Target, actin-depolymerizing factor 3 from Zea mays: MANARSGVAVNDECMLKFGELQSKRLHRFITFKMDDKFKEIVVDQVGDRATSYDDFTNSLPENDCRYAIYDFDFVTAEDVQKSRIFYILWSPSSAKVKSKMLYASSNQKFKSGLNGIQVELQATDASEISLDEIKDRAR

Starting nanobody (VHH): QVQLVESGGGLVQAGGSLRLSCAASGFKHFPLEVYWYRQAPGKEREWVAAIISGVGRIEYADSVKGRFTISRDNAKNTVYLQMNSLKPEDTAVYYCYVGIERQYWGQGTQVTVSA

The predicted pose of the binder on its target:
């Protein structure tokens, strides 16, 4: 009744991997998925620091949803080396309606556990998360 | 133009040592994070070591811990990989890597460890 929030739990490994990325800079990206029964969000893939942006975007399934974290390194207009941690809700048009609805309804809860996200995006295809879009949003 | 140039590779017998250098040029400031990778023939490129100056962290792949040491010299814009107790399985082309906005790879330096 008043608890219309998603009942999808968050596996502890999700926060551990995020902490490794954020605090220790061990990973370039992490993707997360719901398990087959839509009971729990779990770690899907982890990319090391040499992973290209194209390899990251190619890891996102054409017909299913994911949450993703990408740690983007860049140089500011003042020539300072910085990073921005991007959170991406990947929700492609060809994903099943039930999946898109569950990822959307769980998004705020999952995101709230990832302390330190700096940029948030939602995308339905790869053109919405092009490297140029990422660079523009990081500034 | 940005350039990463590895040097110091060569042929060495098992148990020997080599010191690799990665000289960085063309960056406005010396990169804070520099990585060593290696690639053996027919295998995928694998991570070896990282120096992450912004947080003072140095990390190694399990296969090289205790044998390899990464360091940097900011005055020379150079990162080093000291490789001791070399084994035949360390034979590979060694690359340095910087990932600021895009991927920057050096051309690599060959390390060959004979039995």
């Amino acid at each position: 009744m008043a608890n219309a929030r998603s009942g999808v739990a968050v596996n502890d490994e999700c926060m551990l991997k995020f902490g490794e990325l954020q605090s220790k800079r061990l990973h370039r990206f992490i993707t997360f998925k719901m398990d087959d029964k839509f009971k729990e969000i779990v770690v899907d893939q982890v990319g090391d620091r040499a992973t290209s942006y194209d390899d990251f975007t190619n890891s996102l399934p054409e017909n299913d949803c994911r949450y993703a974290i990408y740690d983007f390194d860049f140089v500011t207009a003042e020539d300072v080396q910085k990073s921005r941690i991007f959170y991406i809700l990947w929700s492609p048009s060809s994903a099943k309606v039930k999946s898109k609805m569950l990822y959307a309804s769980s998004n705020q809860k999952f995101k709230s556990g990832l302390n330190g996200i700096q940029v948030e995006l939602q995308a339905t295809d790869a053109s919405e998360i092009s490297l140029d879009e990422i660079k523009d949003r990081a500034r | 133009q940005v350039q990463l140039v590895e040097s110091g590779g060569g042929l060495v017998q098992a148990g020997g040592s080599l010191r690799l250098s990665c000289a960085a040029s063309g960056f406005k400031h010396f990169p804070l994070e520099v990585y060593w990778y290696r690639q053996a023939p027919g295998k995928e490129r694998e991570w070896v070591a990282a120096i992450i100056s912004g947080v003072g962290r140095i990390e190694y792949a399990d296969s090289v811990k205790g044998r390899f040491t990464i360091s940097r010299d900011n005055a020379k814009n150079t990162v080093y990989l000291q490789m001791n107790s070399l084994k035949p399985e360390d034979t590979a082309v060694y690359y340095c890597y910087v990932g600021i906005e895009r991927q920057y790879w050096g051309q690599g330096t060959q390390v060959t460890v004979s039995a």

Nothing was measured at the bench; all structures and effects on binding are a model's predictions.

## Variant 1: p.Gln103Tyr

The CDR3 edit p.Gln103Tyr (residues are numbered sequentially along each chain) gave a predicted loss against the starting design, which remained the incumbent. Binder Gln103 had hydrogen-bonded to the backbone of target Ala50 and rested against target Ser52. The variant could not be placed reliably, so poor accommodation of the larger ring was only a possible explanation.

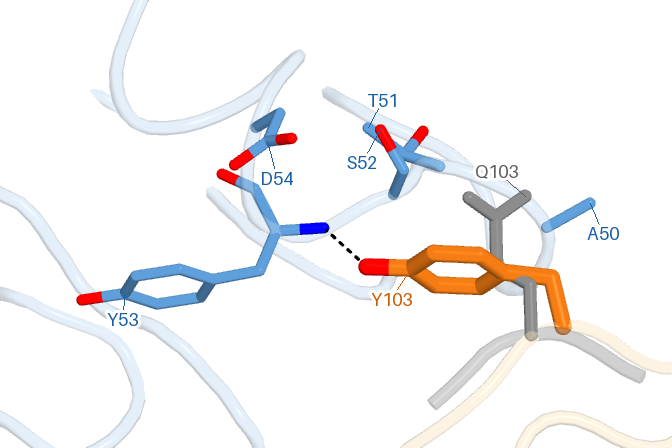
p.Gln103Tyr beside target Ala50, Thr51 and Ser52, with the old side chain gray, the new one orange and target residues blue. Throughout, dashed lines are the polar contacts of just the one model drawn; the description keeps to bonds found in a majority of the models.

## Variant 2: p.Leu32Phe and p.Tyr97Lys

Pairing p.Leu32Phe in CDR1 with p.Tyr97Lys in CDR3 produced a predicted loss. Binder Leu32 had lain against target Gln81 and bonded to it through its own backbone, while binder Tyr97 had engaged the target's Arg49 backbone and Ala50. No dependable pose emerged to show which replacement was responsible.

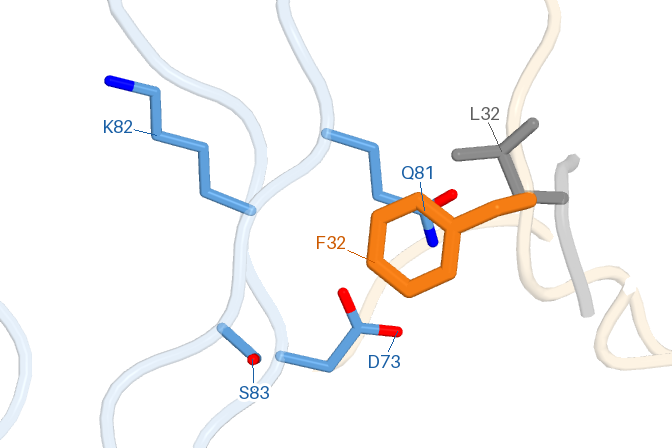
p.Leu32Phe near target Asp73, Gln81, Lys82 and Ser83.

## Variant 3: p.Tyr97Ala and p.Glu101Leu

Two CDR3 edits, p.Tyr97Ala and p.Glu101Leu, brought a large predicted loss. Binder Glu101 had run along a target strand, pairing backbones with Asp73, bonding to the Val75 backbone and touching Phe72 and Phe74. The new geometry was uncertain, but leucine has no polar tip, and alanine lacks the ring that binder Tyr97 had set against target Ala50. Either deficit could have mattered.

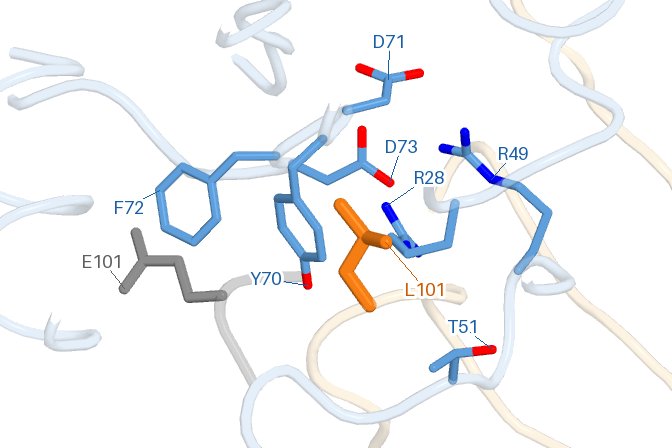
p.Glu101Leu near target Asp71, Phe72 and Asp73, with the variant laid onto the earlier design's pose.

## Variant 4: p.Ile52Val

With p.Ile52Val in CDR2, predicted binding was essentially unchanged, and the incumbent stayed. Binder Ile52 had leaned on target Arg25, which valine, one carbon smaller, only grazed. That small nonpolar contact apparently contributed little.

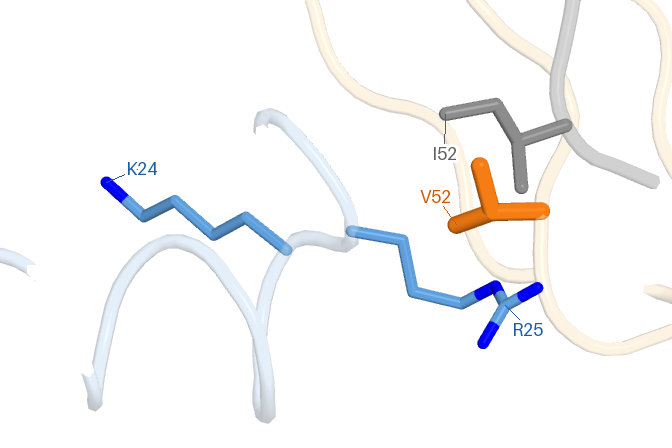
p.Ile52Val beside target Lys24 and Arg25.

## Variant 5: p.His29Ser and p.Ile52Tyr

Combining p.His29Ser in CDR1 with p.Ile52Tyr in CDR2 yielded a predicted gain, and both edits entered the incumbent. Where binder His29 had rested against target Asp79, serine made a hydrogen bond, although binder Lys28 lost its salt bridge to that aspartate. Binder Tyr52 kept the contact with target Arg25 and added hydrogen bonds to the target backbone at Lys24 and Arg25. The new hydroxyl groups plausibly suited these polar sites, but their contributions could not be separated.

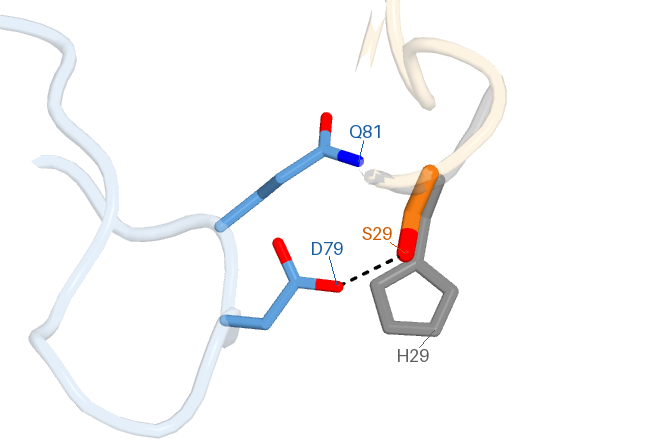
p.His29Ser beside target Asp79 and Gln81.

## Variant 6: p.Glu33Gln and p.Ser53Glu

The edits p.Glu33Gln in CDR1 and p.Ser53Glu in CDR2 gave a predicted gain and were carried forward together. Binder Glu33 had formed a salt bridge with target Arg25 but sat near the like charge of target Asp73. Neutral glutamine instead hydrogen-bonded to target Arg49 and Asp73. Binder position 53 made no lasting contact before or after, so relief of repulsion seemed the likelier explanation, though neither edit was tested alone.

Nearby, binder Tyr35 gained a bond to the target Arg25 backbone, and binder Glu59 settled against target Lys24 and Leu26 as binder Arg57 left that lysine.

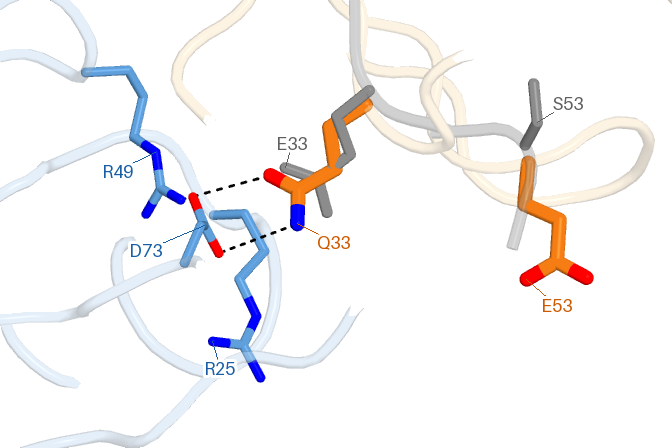
p.Glu33Gln and p.Ser53Glu with target Arg25, Arg49 and Asp73.

## Variant 7: p.Gly99His and p.Ile100Trp

Together, p.Gly99His and p.Ile100Trp in CDR3 caused a large predicted loss. Binder Gly99 had bonded through its backbone to target Arg28, and histidine still engaged that arginine. Tryptophan kept the isoleucine's contact with target Gln81 but exchanged target Phe74 for Val75. Binder Gln33 and Glu101 lost their hydrogen bonds to target Asp73, as did binder Ser29 to target Asp79, suggesting that the added bulk had displaced the loops.

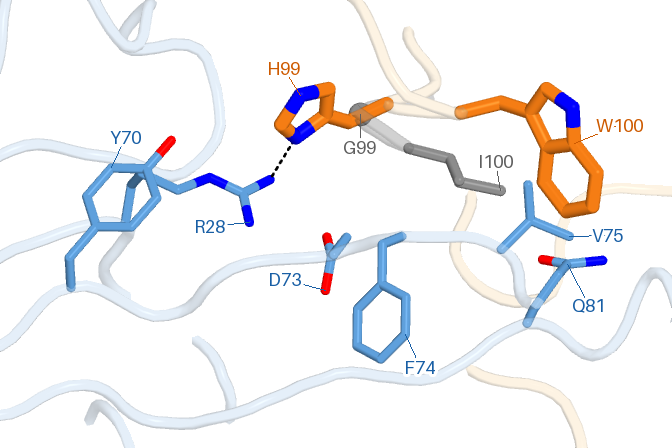
p.Gly99His and p.Ile100Trp among target Arg28, Asp73, Phe74, Val75 and Gln81.

## Variant 8: p.Gly99Arg

On its own, p.Gly99Arg led to a large predicted loss. The edit put a long, positive side chain where the binder backbone had met target Arg28. Crowding and charge repulsion were both plausible, but the modelled pose was too uncertain to confirm either.

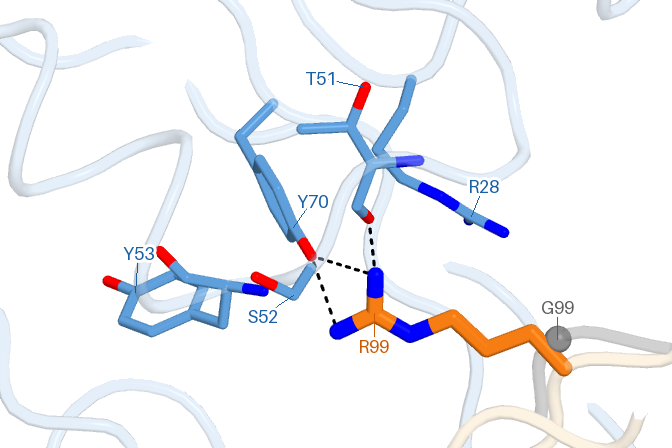
p.Gly99Arg near target Arg28, Thr51, Tyr53 and Tyr70.

## Variant 9: p.Glu101Gly

For p.Glu101Gly, the predicted loss was large. Glycine preserved the backbone pairing with target Asp73 but gave up the glutamate's contact with target Phe74 and its bond to the target Val75 backbone. Binder Gln33 also lost its bonds to target Arg49 and Asp73, while binder Arg45 gained a salt bridge to target Asp48. Backbone pairing alone seemed insufficient at this strand.

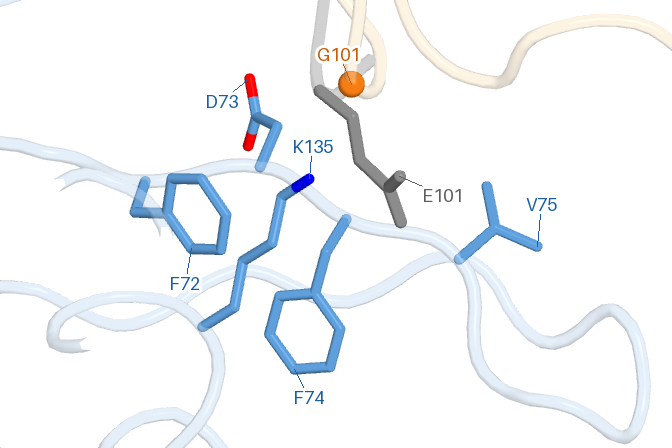
p.Glu101Gly alongside target Asp73, Phe74, Val75 and Lys135.

## Variant 10: p.Ser29Arg and p.Gly99Asn

The variant carrying p.Ser29Arg and p.Gly99Asn showed a predicted loss. Arginine only brushed target Asp79 and Gln81, forfeiting the serine's hydrogen bond, although binder Lys28 regained its salt bridge to that aspartate. Asparagine lay against target Arg28 without the glycine's backbone bond, and binder Tyr35 lost its bond to the target Arg25 backbone. The missing hydrogen bonds probably outweighed the restored charge pair.

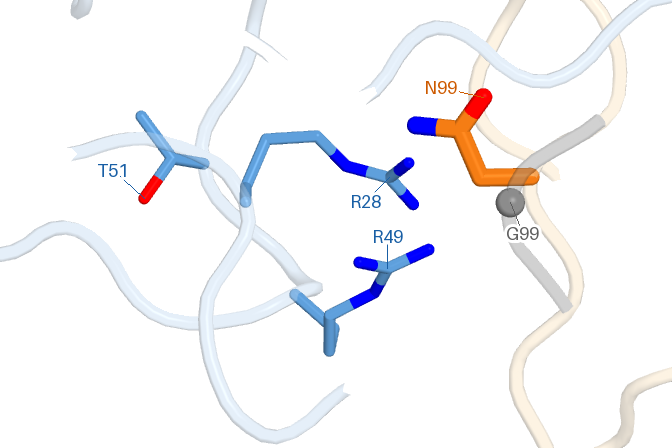
p.Gly99Asn near target Arg28, Arg49 and Thr51.

## Variant 11: p.Tyr35His and p.Tyr97Met

Introducing p.Tyr35His in CDR1 and p.Tyr97Met in CDR3 resulted in a large predicted loss. Both replacements still touched target Arg49, and methionine also touched target Ala50, but the tyrosines' hydrogen bonds to target Arg25 and Arg49 were gone. CDR1 also rearranged its contacts around target Asp79 and Gln81. Packing alone appeared a poor substitute for the tyrosine hydroxyls.

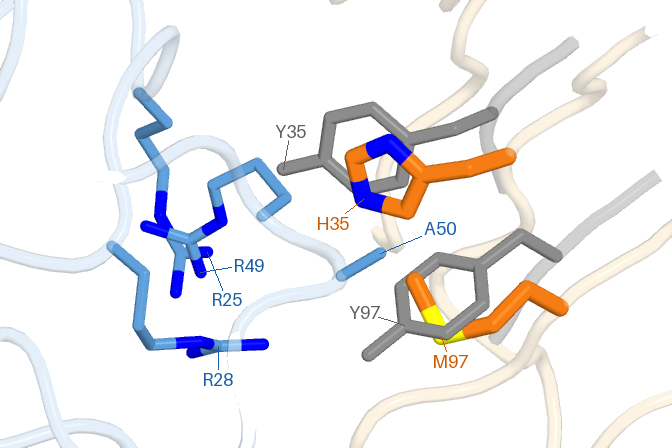
p.Tyr35His and p.Tyr97Met with target Arg25, Arg28, Arg49 and Ala50.

## Variant 12: p.Ile100Phe and p.Gln103Thr

The CDR3 pair p.Ile100Phe and p.Gln103Thr came out as a large predicted loss. Phenylalanine covered more of the target than isoleucine had, adding Asp73 and Val75 to Phe74 and Gln81, yet binder Glu101 lost its bond to the target Val75 backbone. The shorter threonine kept neither of the glutamine's contacts, with target Ala50 and Ser52. Broader packing seemingly failed to repay the lost polar contacts.

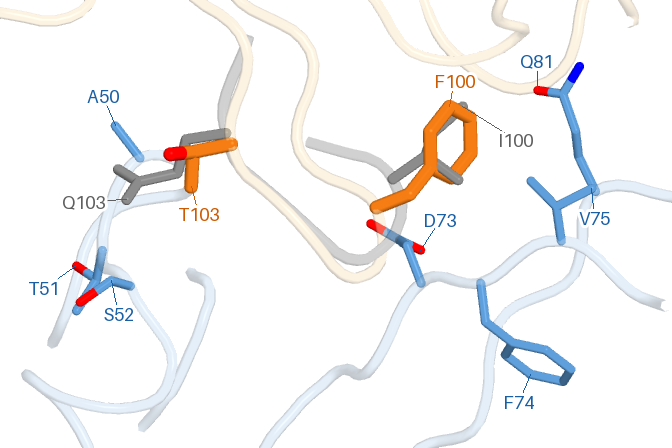
p.Ile100Phe and p.Gln103Thr with target Ala50, Ser52, Phe74, Val75 and Gln81.

## Variant 13: p.Tyr35Gln

The single edit p.Tyr35Gln was enough for a large predicted loss. Glutamine stayed against target Arg49 but reproduced neither the tyrosine's hydrogen bond to it nor the one to the target Arg25 backbone. As with histidine, a polar side chain apparently needed tyrosine's reach to bridge these two target loops.

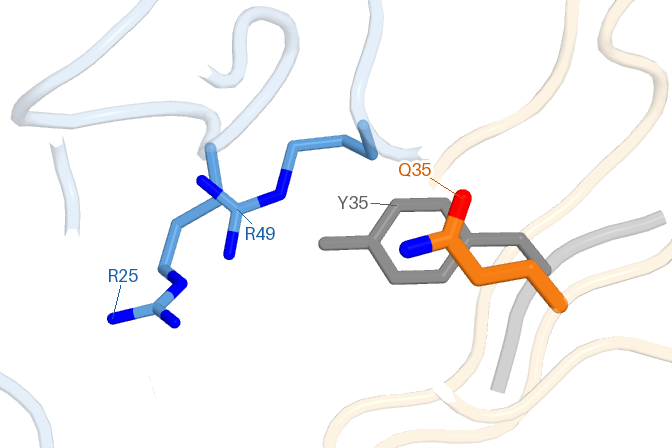
p.Tyr35Gln with target Arg25 and Arg49.

## Variant 14: p.Glu59Asp and p.Gly99Tyr

When p.Glu59Asp in CDR2 accompanied p.Gly99Tyr, a large predicted loss followed. Binder Glu59 had rested on target Lys24 and Leu26, whereas the shorter aspartate scarcely reached the leucine. Binder Tyr99 contacted target Arg28 and Asp73 and bonded to target Tyr70, but lacked the glycine's backbone bond. Binder Tyr35 lost its bond to target Arg25, and binder Trp47 came away from target Leu26. The result fitted a preference for glycine at position 99, though the aspartate may have contributed.

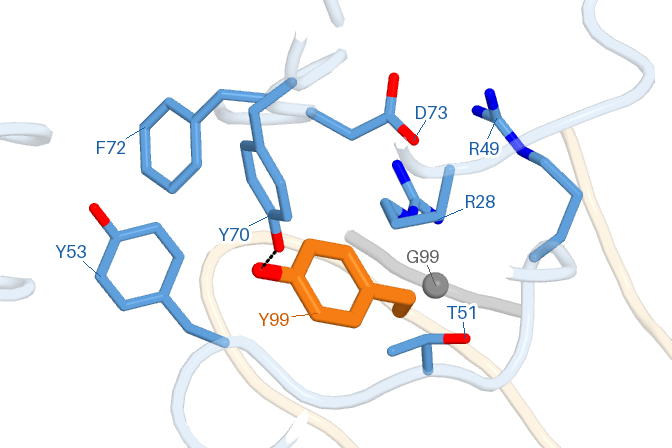
p.Gly99Tyr among target Arg28, Tyr70 and Asp73.

## Variant 15: p.Gly54Leu

The CDR2 edit p.Gly54Leu delivered a large predicted gain and joined the incumbent. Binder Gly54 had made no stable contact, whereas leucine lay against target Gln81 and Lys82, probably using the nonpolar stretches of those strand residues. Binder Tyr52 gained packing and a hydrogen bond with target Asp73, and binder Val55 met target Arg25. These additions seemingly outweighed the loss of binder Gln33's bond to target Arg49, binder Ile100's contact with target Gln81 and binder Gln103's bond to the target Ala50 backbone.

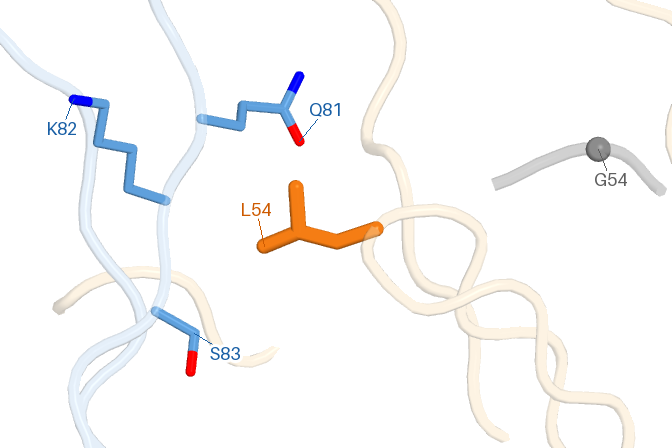
p.Gly54Leu beside target Gln81, Lys82 and Ser83, with the old binder laid onto the new pose.

## Variant 16: p.Pro31Arg and p.Tyr52Gln

Applying p.Pro31Arg in CDR1 with p.Tyr52Gln in CDR2 meant a large predicted loss. Binder position 31 only skimmed target Gln81 with either residue. Glutamine stayed on target Arg25 and bonded to the target Lys24 backbone, but lacked the tyrosine's hold on target Asp73. The binder's Ser29 lost its bond to target Asp79, and its Phe30 and Leu32 backbones lost theirs to target Gln81, so proline may have helped shape CDR1.

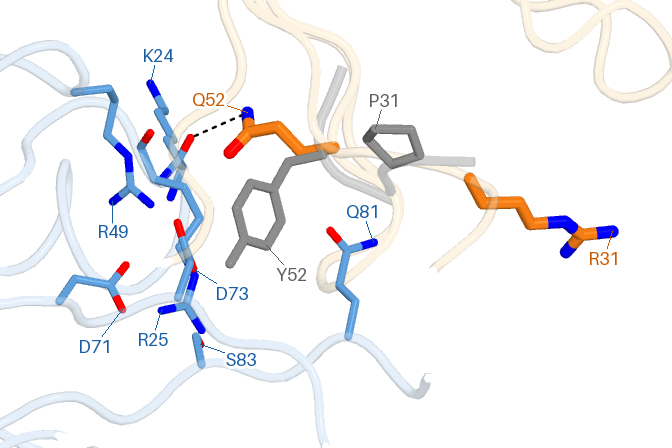
p.Pro31Arg and p.Tyr52Gln with target Lys24, Arg25, Asp73 and Gln81.

## Variant 17: p.Gln103Leu

The outcome of p.Gln103Leu was a predicted loss. In the incumbent, binder Gln103 had touched target Ser52 and hydrogen-bonded to its backbone. Leucine retained only the packing, suggesting that this target loop favored a partner able to bond to its backbone.

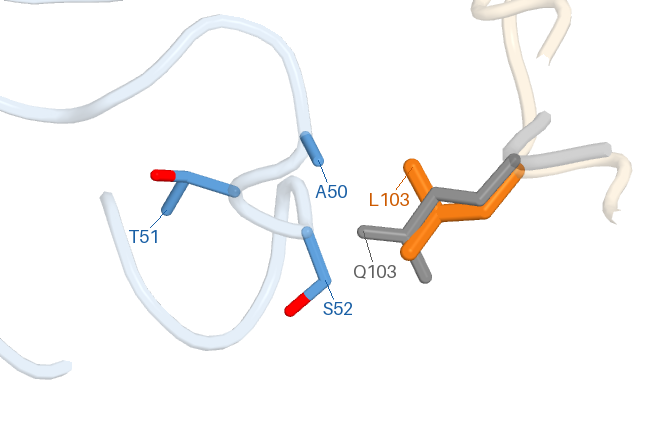
p.Gln103Leu beside target Ala50, Thr51 and Ser52.

## Variant 18: p.Tyr52Ile and p.Tyr97Pro

The reversion p.Tyr52Ile, together with p.Tyr97Pro, produced a large predicted loss. Isoleucine kept the contact with target Arg25 but not with Asp73. Proline hardly reached target Ala50 and gave up the tyrosine's contacts with target Arg49. It may also have distorted CDR3, since binder Gly99 lost its bond to target Arg28. Binder Gln33 and Leu54 released target Asp73 and Gln81, respectively, and new contacts from binder Tyr37 and Ile100 did not compensate.

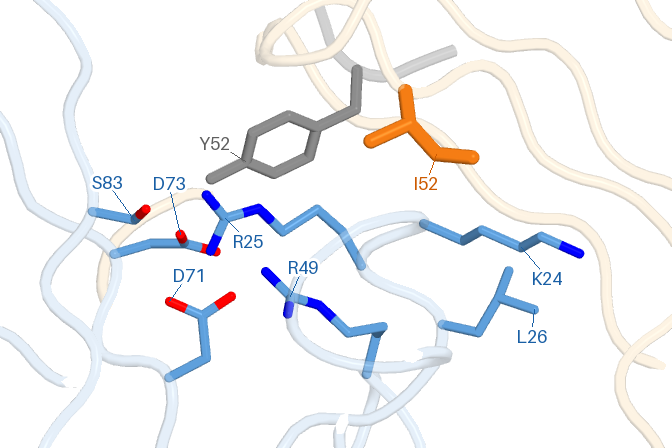
p.Tyr52Ile near target Lys24, Arg25 and Asp73.

## Final design

The best design was variant 15: QVQLVESGGGLVQAGGSLRLSCAASGFKSFPLQVYWYRQAPGKEREWVAAIYELVGRIEYADSVKGRFTISRDNAKNTVYLQMNSLKPEDTAVYYCYVGIERQYWGQGTQVTVSA

It carried p.His29Ser, p.Glu33Gln, p.Ile52Tyr, p.Ser53Glu and p.Gly54Leu. It showed a large predicted gain over the starting design, and its interface was modelled with confidence.

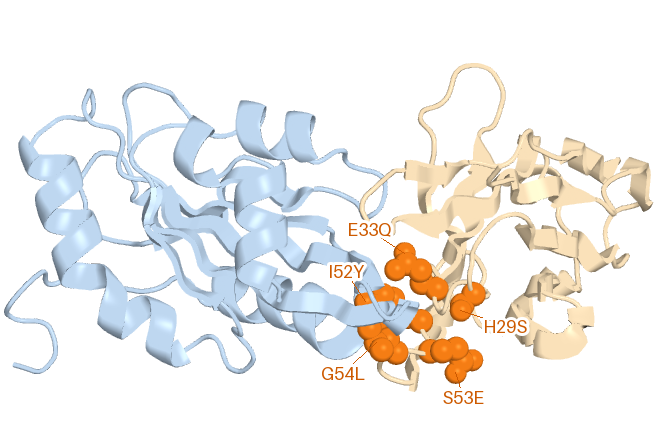
The whole final complex, with the target pale blue, the binder pale orange and side chains that differ from the start as orange spheres.

## What this target wants from a binder

The predictions favored a binder that combined hydrogen bonds with packing across a charged, polar surface. At the target loops bearing Arg25 and Asp48 to Ser52, they favored tyrosines at binder positions 35 and 97 and glutamine at 103, supported by the unedited framework residues Tyr37 and Trp105. Around target Asp73, they favored the binder's neutral Gln33, far-reaching Tyr52 and Glu101, which paired with the strand and, in the final model, formed a salt bridge with target Lys135.

At target Asp79 to Lys82, the preferred binder had a small hydroxyl side chain at 29, intact CDR1 backbone bonds and leucine at 54, the clearest single predicted gain. Opposite target Arg28, it kept Gly99. Single edits supported the choices at binder positions 35, 54, 99, 101 and 103, whereas those at 29, 33, 52 and 97 rested on paired edits.

The predictions argued against bulky side chains at binder position 99 and against removing the hydrogen-bonding groups at 35, 101 or 103. Less certainly, they disfavored an acid at 33, aromatic replacements for Ile100 and the removal of Tyr52 or Tyr97. Added bulk was best rewarded where it reached nearby target surface from a previously idle position and left the backbone bonds to target Arg28, Asp73 and Gln81 in place.